The target was a YjbQ family protein from Eubacteriales. Its binding site lay mainly on β-strands, one of them at the N-terminus, with a loop alongside.

Target sequence: MPSFDFSIETQQGEWVNVSDKVRTAAALSRIEDGLCVIDCPYLDAAVVISDSDEAQAKSMEREWDGVFKNMPQETAARLKAAMLGGAKTILIEHGKLFLRREQAVYLCEFGQAQERMLFIKVVGS

The starting binder was a 124-residue nanobody: QVQLVESGGGLVQAGGSLRLSCAASGRSISGYGMGWFRQAPGKEREFVAAIGMSGVTIYYADSVKGRFTISRDNAKNTVYLQMNSLKPEDTAVYYCAAADPRLPLRKIESYEYWGQGTQVTVSS

This is the structural model for those sequences.
Amino acid sequence: MPSFDFSIETQQGEWVNVSDKVRTAAALSRIEDGLCVIDCPYLDAAVVISDSDEAQAKSMEREWDGVFKNMPQETAARLKAAMLGGAKTILIEHGKLFLRREQAVYLCEFGQAQERMLFIKVVGS
Amino acid sequence: QVQLVESGGGLVQAGGSLRLSCAASGRSISGYGMGWFRQAPGKEREFVAAIGMSGVTIYYADSVKGRFTISRDNAKNTVYLQMNSLKPEDTAVYYCAAADPRLPLRKIESYEYWGQGTQVTVSS
């Protein structure tokens, strides 16, 4: 089972576009039909599939900030991460990753600036 | 529980090469980040190199970058450190270690399992 671990440097509150890493992992896997699983297993970070326009993707978070403004920052970060999820799955069919041109995969940092590990596994069907 | 045993140490002249091996038993290393650390007499144990569980992410200390290569062979349950262009400053006991791959692999505190070490001595 093809497996990949990427080190991602983050800044506080950053949404890091990791689509190139996902596409690289899918291509290197040589899997024609299966699942591409993307996992960032931390309490205060998430993996999100959203608009490839990064300004548009990030604007969604601004709408959420009002919901969390009356709680400690650490609690808000963990709730956002839990609600968005630490992992996503993208289909691979006939050698094509089902990530459209208008979509991108983001690692969302809700904690402090740090190094995060992004794990990708590609499972054939 | 992972048990780690280093081998391949010895005496070598400056400019020479050695290949260290770290054989693991008890559990597969496929789910661990793996690292090499070293400790010279009278000094603290320091980071040398680390490799993520998938082998894509790799780290080296600045003092060894370009001279040392870490690798892993999960089928043989073994981690290697190829040491080229050795210097007297590389003289130390070298330790293999295993960590949760989610933890910072350059930090000694991340490592839960340790080998007993192998001596590397580089003569001038």
């Amino acid at each position: 089972m093809p497996s990949f671990d990427f080190s991602i440097e983050t800044q506080q509150g950053e949404w890091v576009n990791v689509s190139d890493k996902v596409r690289t992992a899918a291509a290197l896997s040589r899997i024609e039909d299966g699942l591409c699983v993307i996992d960032c297993p931390y309490l205060d970070a998430a993996v999100v599939i959203s608009d490839s326009d990064e300004a548009q993707a990030k604007s969604m978070e601004r709408e959420w900030d009002g919901v969390f403004k009356n709680m400690p920052q650490e609690t808000a970060a963990r709730l956002k991460a839990a609600m968005l999820g630490g992992a996503k799955t993208i289909l691979i069919e006939h050698g094509k990753l089902f990530l459209r041109r208008e979509q991108a995969v983001y690692l969302c940092e809700f904690g402090q600036a740090q190094e995060r590990m992004l794990f990708i596994k590609v499972v054939g069907s | 529980q992972v048990q780690l045993v280093e081998s391949g140490g010895g005496l070598v002249q400056a400019g020479g090469s050695l290949r260290l091996s770290c054989a693991a038993s008890g559990r597969s290393i496929s789910g661990y980040g793996m690292g090499w650390f070293r400790q010279a007499p009278g000094k603290e144990r320091e980071f040398v190199a680390a490799i993520g569980m998938s082998g894509v992410t790799i780290y080296y200390a600045d003092s060894v970058k370009g001279r040392f290569t870490i690798s892993r062979d999960n089928a043989k349950n073994t981690v290697y450190l190829q040491m080229n262009s050795l210097k007297p400053e590389d003289t130390a006991v070298y330790y293999c270690a295993a960590a949760d791959p989610r933890l910072p692999l350059r930090k000694i505190e991340s490592y839960e399992y340790w080998g007993q070490g192998t001596q590397v001595t580089v003569s001038s």

Residues are numbered sequentially along each chain, not by an antibody scheme. All structures and binding effects were computed rather than measured, and could be mistaken.

At the start, the binder's CDR2 lay along target residues S3 to S7, its T57 pairing backbone to backbone with target D5. From CDR3, P101 and R102 rested on target F119, R102 also reached the target's P41 and Y42 loop, and R106 formed a salt bridge with target E115. Each variant was made from the best binder so far, called the parent.

When S to G at position 54 and R to M at position 102 were introduced, predicted binding was greatly weakened, and no reliable pose emerged. Glycine removed a CDR2 hydroxyl that had bonded to the target's first strand, while methionine removed a CDR3 charge beside target Y42. Either loss could have mattered.

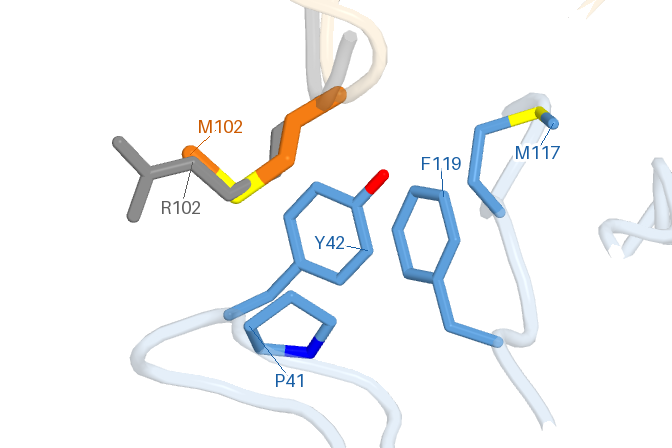
R to M at position 102 near target P41, Y42 and F119, with the old side chain gray, the new one orange and target residues blue. These views use one predicted model apiece and draw its polar contacts as dashes; some don't hold up in repeat predictions, and the text doesn't count them.

Next came V to W at position 56 and Y to H at position 59, both in CDR2: predicted binding improved. Tryptophan kept valine's contacts with target F4, D5 and F6 and reached L28 on a target helix. Histidine gave up tyrosine's hydrogen bonds to target S7 and E115. Burying more hydrophobic surface plausibly outweighed that loss, though neither mutation was tested alone. This variant became the parent.

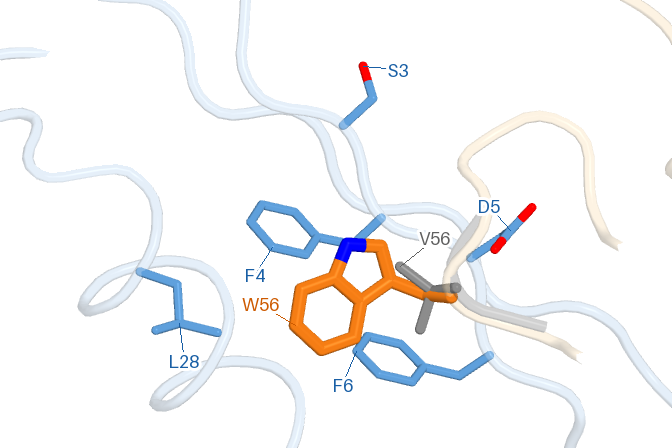
V to W at position 56, with target F4, D5, F6 and L28.

For R to E at position 102 with R to P at position 106, the predicted outcome was a large loss of affinity. The binder could not be placed with confidence. Its R106 had paired with target E9 and E115, which proline cannot do, and a more negative CDR3 probably suited this acidic neighborhood poorly.

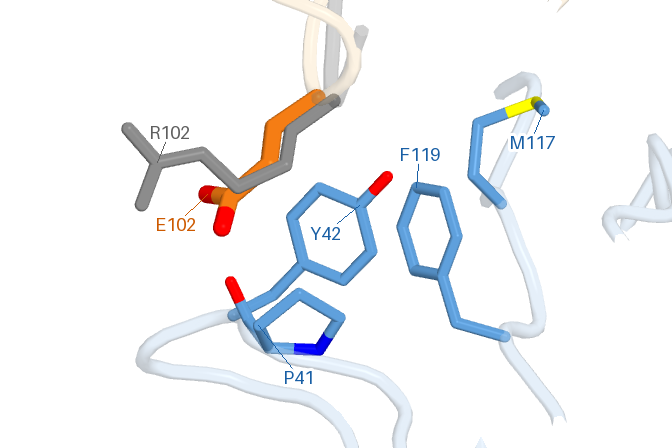
R to E at position 102, laid onto the parent's pose, with target P41, Y42 and F119.

The computed outcome of G to Y at position 52 and L to H at position 105 was a large loss of binding. In CDR2, tyrosine gained a hydrogen bond to target E115 and touched target M117, while the CDR3 histidine, like leucine, only grazed E115. Binder W56, however, lost its hold on target D5, suggesting that added bulk had displaced CDR2.

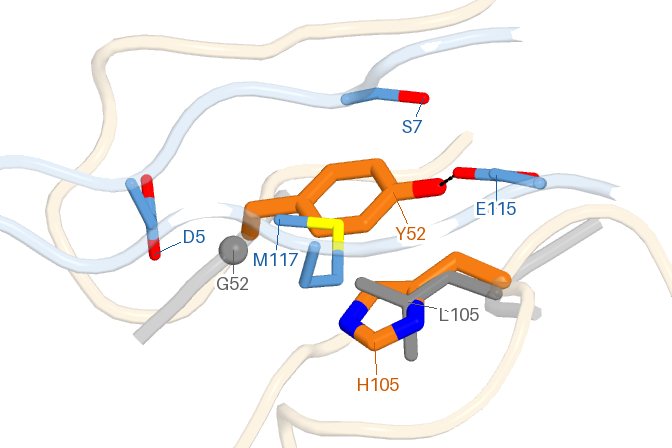
G to Y at position 52 and L to H at position 105, with target D5, E115 and M117.

The binder bearing M to I at position 53 and G to H at position 55 was predicted to engage far less tightly than the parent. Isoleucine retained contact with target D5 and F119, but histidine found no steady partner, and binder W56 lost its backbone bond to D5. This stretch of CDR2 may have needed glycine's flexibility.

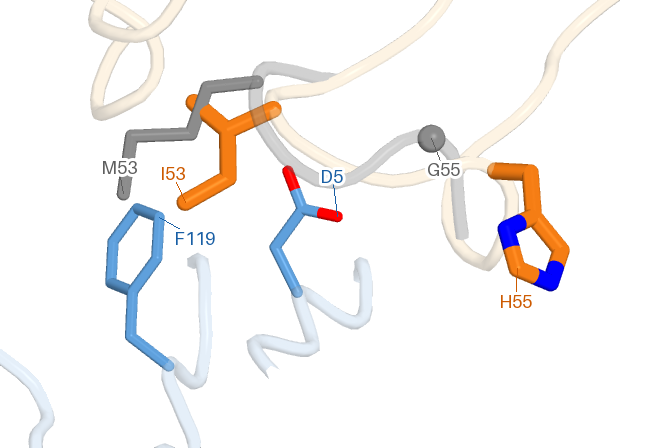
M to I at position 53 and G to H at position 55, with target D5 and F119.

When W to R at position 56 and P to A at position 101 were introduced, modelled binding fell sharply, leaving no dependable pose. Arginine brought a charge where tryptophan had covered the target's hydrophobic F4, F6 and L28, a likely mismatch. Alanine removed the ring that had rested on target F119.

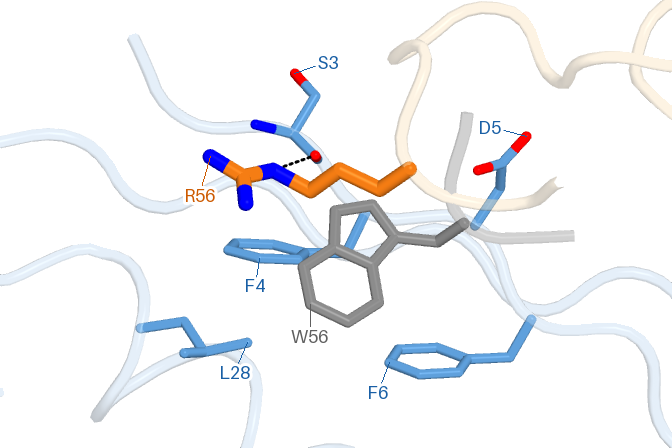
W to R at position 56, with target F4, F6 and L28.

The next variant carried R to Y at position 102 and P to W at position 104: predicted binding worsened greatly. Tyrosine kept target Y42 and F119 but lost P41. Tryptophan lay against target Q114 and E115 and bonded to the latter's backbone, where proline had hardly reached. The contacts did not readily explain so large a loss.

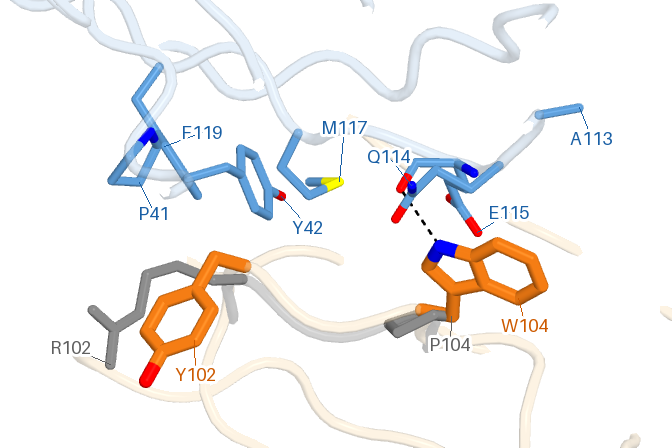
R to Y at position 102 and P to W at position 104, with target P41, Y42, Q114, E115 and F119.

For G to A at position 55 with R to N at position 106, the prediction was a steep drop in affinity, with an uncertain pose. Binder G55 had only brushed target D5, whereas R106 had bridged to target E9 and E115. Short, neutral asparagine probably could not replace that attraction, and alanine may have restricted CDR2.

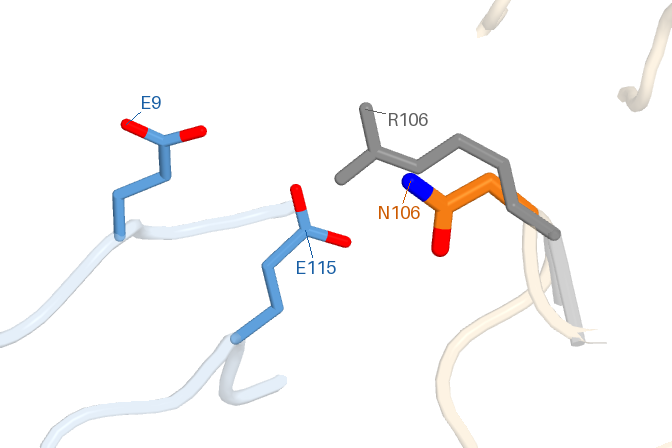
R to N at position 106, with target E9 and E115.

The outcome of W to V at position 56 and A to K at position 99 was a loss in predicted binding. Valine touched only target F6, giving up F4, D5 and L28, and binder T57 lost its backbone pairing with D5. Position 99, in CDR3, made no lasting contact either way, so the smaller side chain at 56 seemed the likelier cause.

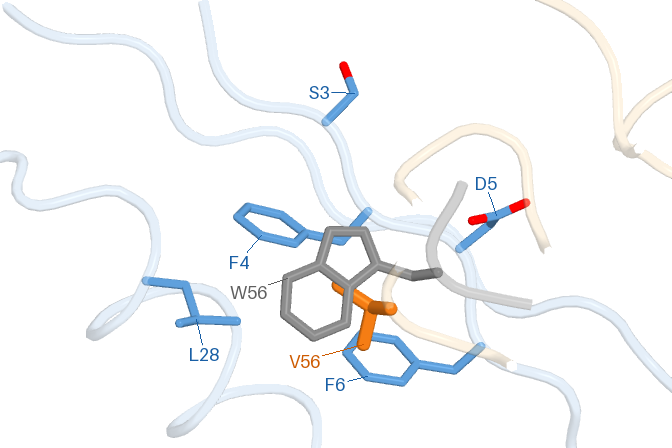
W to V at position 56, with target F4, D5, F6 and L28.

The binder bearing S to N at position 54 and P to Y at position 101 was expected to bind much less tightly than the parent. Both residues kept their predecessors' contacts, but binder W56 left target F6, and binder R102 left target F119. Despite new hydrogen bonds nearby, the larger side chains may have unsettled their neighbors.

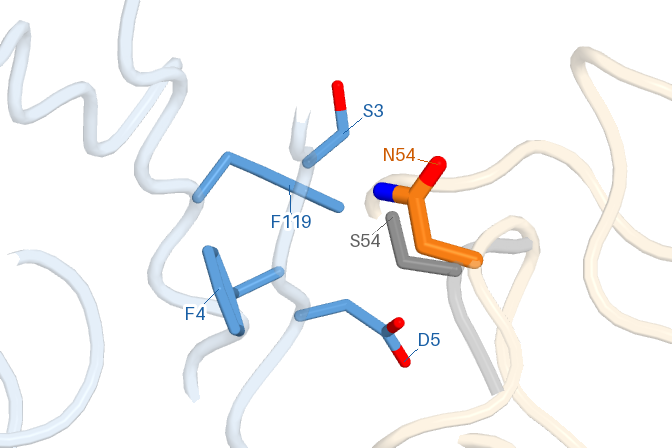
S to N at position 54, with target S3, F4 and D5.

When T to I at position 57, P to R at position 101 and R to K at position 106 were introduced, predicted binding was far weaker, and no convincing pose remained. Isoleucine lacked the hydroxyl that had bonded to the target backbone from D5 to S7. CDR3 also lost its proline against target F119, although lysine preserved the charge at 106.

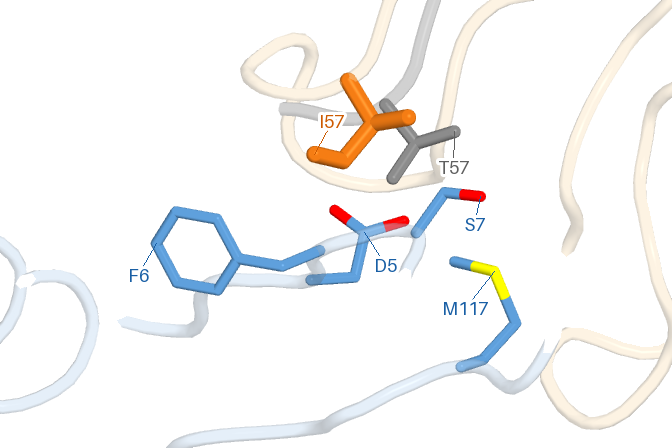
T to I at position 57, with target D5, F6, S7 and M117.

Then came S to L at position 54 and G to A at position 55: computed binding worsened. Leucine kept serine's contacts with target S3, F4 and D5, and alanine's backbone bonded to D5. Binder P101 left target F119 as binder P104 met target E115, hinting at a CDR3 shift, but the contacts gave no clear cause.

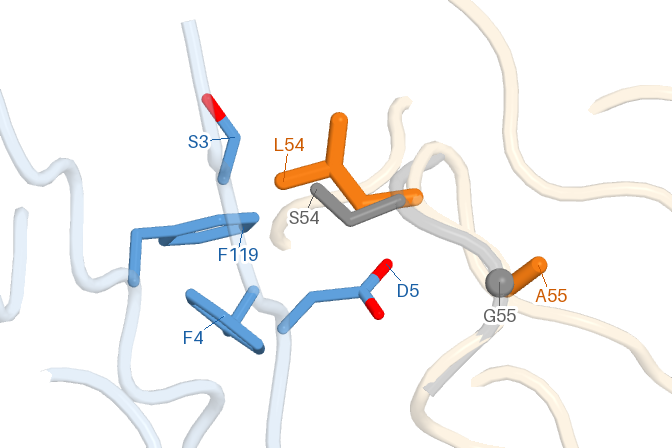
S to L at position 54 and G to A at position 55, with target S3, F4, D5 and F119.

For S to T at position 54 with R to L at position 102, the predicted outcome was a large loss of affinity. Threonine added hydrogen bonds to target D5, and leucine retained arginine's partners. However, binder W56 no longer lay against target D5, nor binder P101 against target F119. Arginine's length or charge may have mattered beyond its direct contacts.

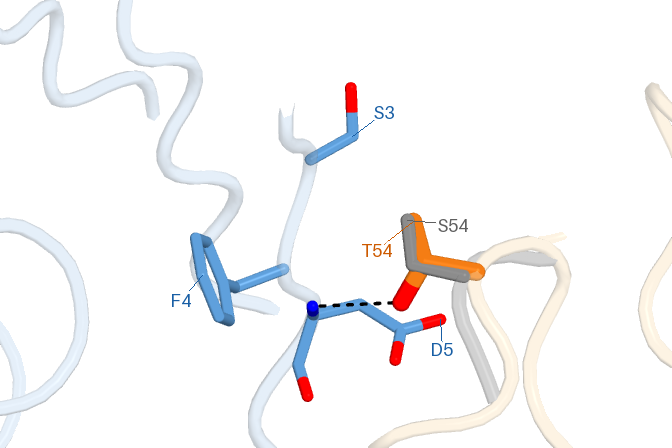
S to T at position 54, with target S3, F4 and D5.

The modelled outcome of T to R at position 57, R to K at position 102 and R to V at position 106 was a severe loss of binding, without a trustworthy pose. Arginine was perhaps too long for threonine's place against the target strand, and valine could not form salt bridges with target E9 and E115.

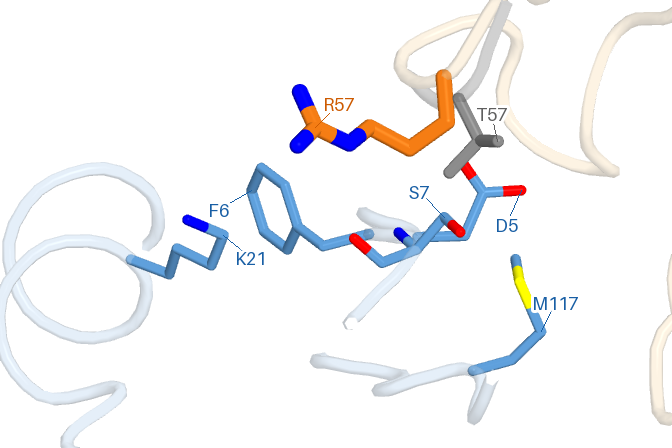
T to R at position 57, laid onto the parent's pose, with target D5, F6, S7 and K21.

The binder bearing S to P at position 54, G to T at position 55 and R to A at position 106 was predicted to engage far less tightly than the parent. Its placement was unresolved. Proline lacks the backbone NH that probably bonded to target D5, threonine may have constrained CDR2, and alanine removed the charge facing the target's glutamates.

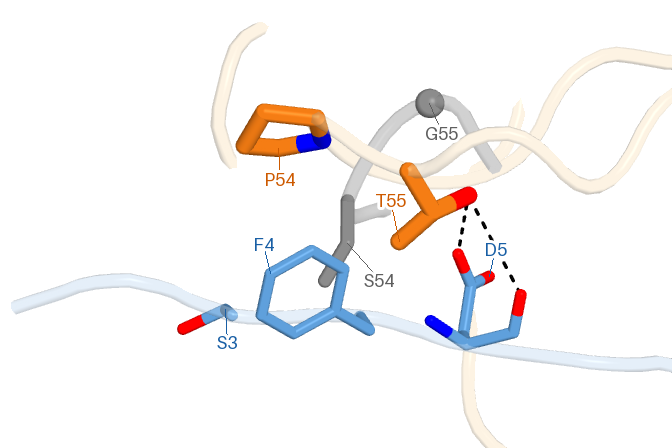
S to P at position 54 and G to T at position 55, with target S3, F4 and D5.

When S to Y at position 54 and T to S at position 57 were introduced, predicted binding improved. Tyrosine kept the contacts with target S3 to D5, reached target F119 and hydrogen-bonded to target K121, apparently using its ring and hydroxyl to span two strands. Serine preserved the backbone pairing with D5, though it lost threonine's side-chain bonds and contact with target M117. Binder P101 slipped off F119. Both mutations were carried forward.

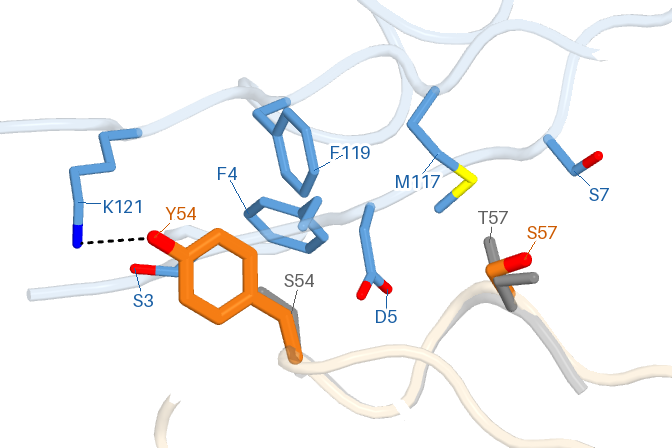
S to Y at position 54 and T to S at position 57, with target D5, M117, F119 and K121.

Next were G to R at position 31, A to K at position 99 and L to T at position 105: predicted binding improved on the new parent. Where leucine had only grazed target E115, threonine bonded to it through both backbone and side chain, a plausible fit for a carboxylate. Binder P101 regained target F119, while binder R106 lost target E9. Neither R31 in CDR1 nor K99 in CDR3 made steady contact, though their charge may have helped near this acidic site. All three mutations were kept.

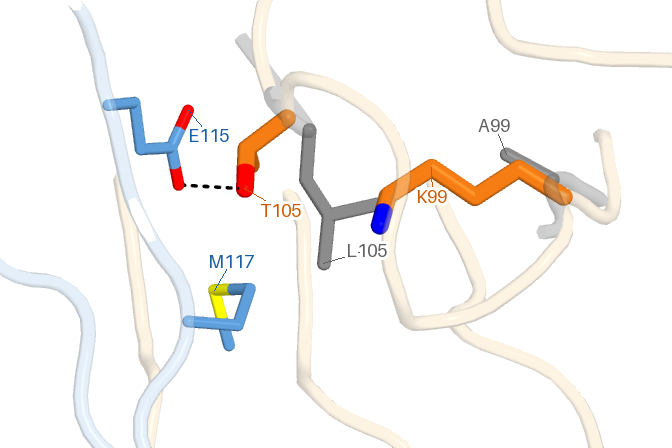
L to T at position 105 and A to K at position 99, with target E115 and M117.

That variant was the best overall, with a confidently modelled interface and far better predicted binding than the start. It carried R31, Y54, W56, S57, H59, K99 and T105.

Final sequence: QVQLVESGGGLVQAGGSLRLSCAASGRSISRYGMGWFRQAPGKEREFVAAIGMYGWSIHYADSVKGRFTISRDNAKNTVYLQMNSLKPEDTAVYYCAAKDPRLPTRKIESYEYWGQGTQVTVSS

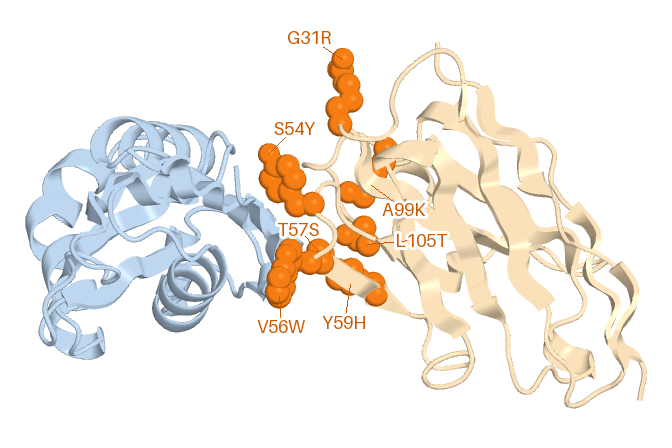
The whole final complex, with the target pale blue, the binder pale orange and side chains that differ from the start as orange spheres.

The predictions favored a binder whose CDR2 backbone, from positions 53 to 57, bonded around target D5. Aromatic side chains extended that grip: tyrosine at 54 toward target F119 and K121, and tryptophan at 56 over target F4 and L28. Small hydroxyl-bearing residues suited position 57, against the strand, and position 105, beside target E115. In CDR3, proline at 101 and arginine at 102 together covered target F119, P41 and Y42.

The predictions disfavored shrinking or charging position 56, putting larger residues at 52, 55 or 57, and replacing binder P101, R102 or R106. Because mutations always came in groups, each of these preferences remained an inference.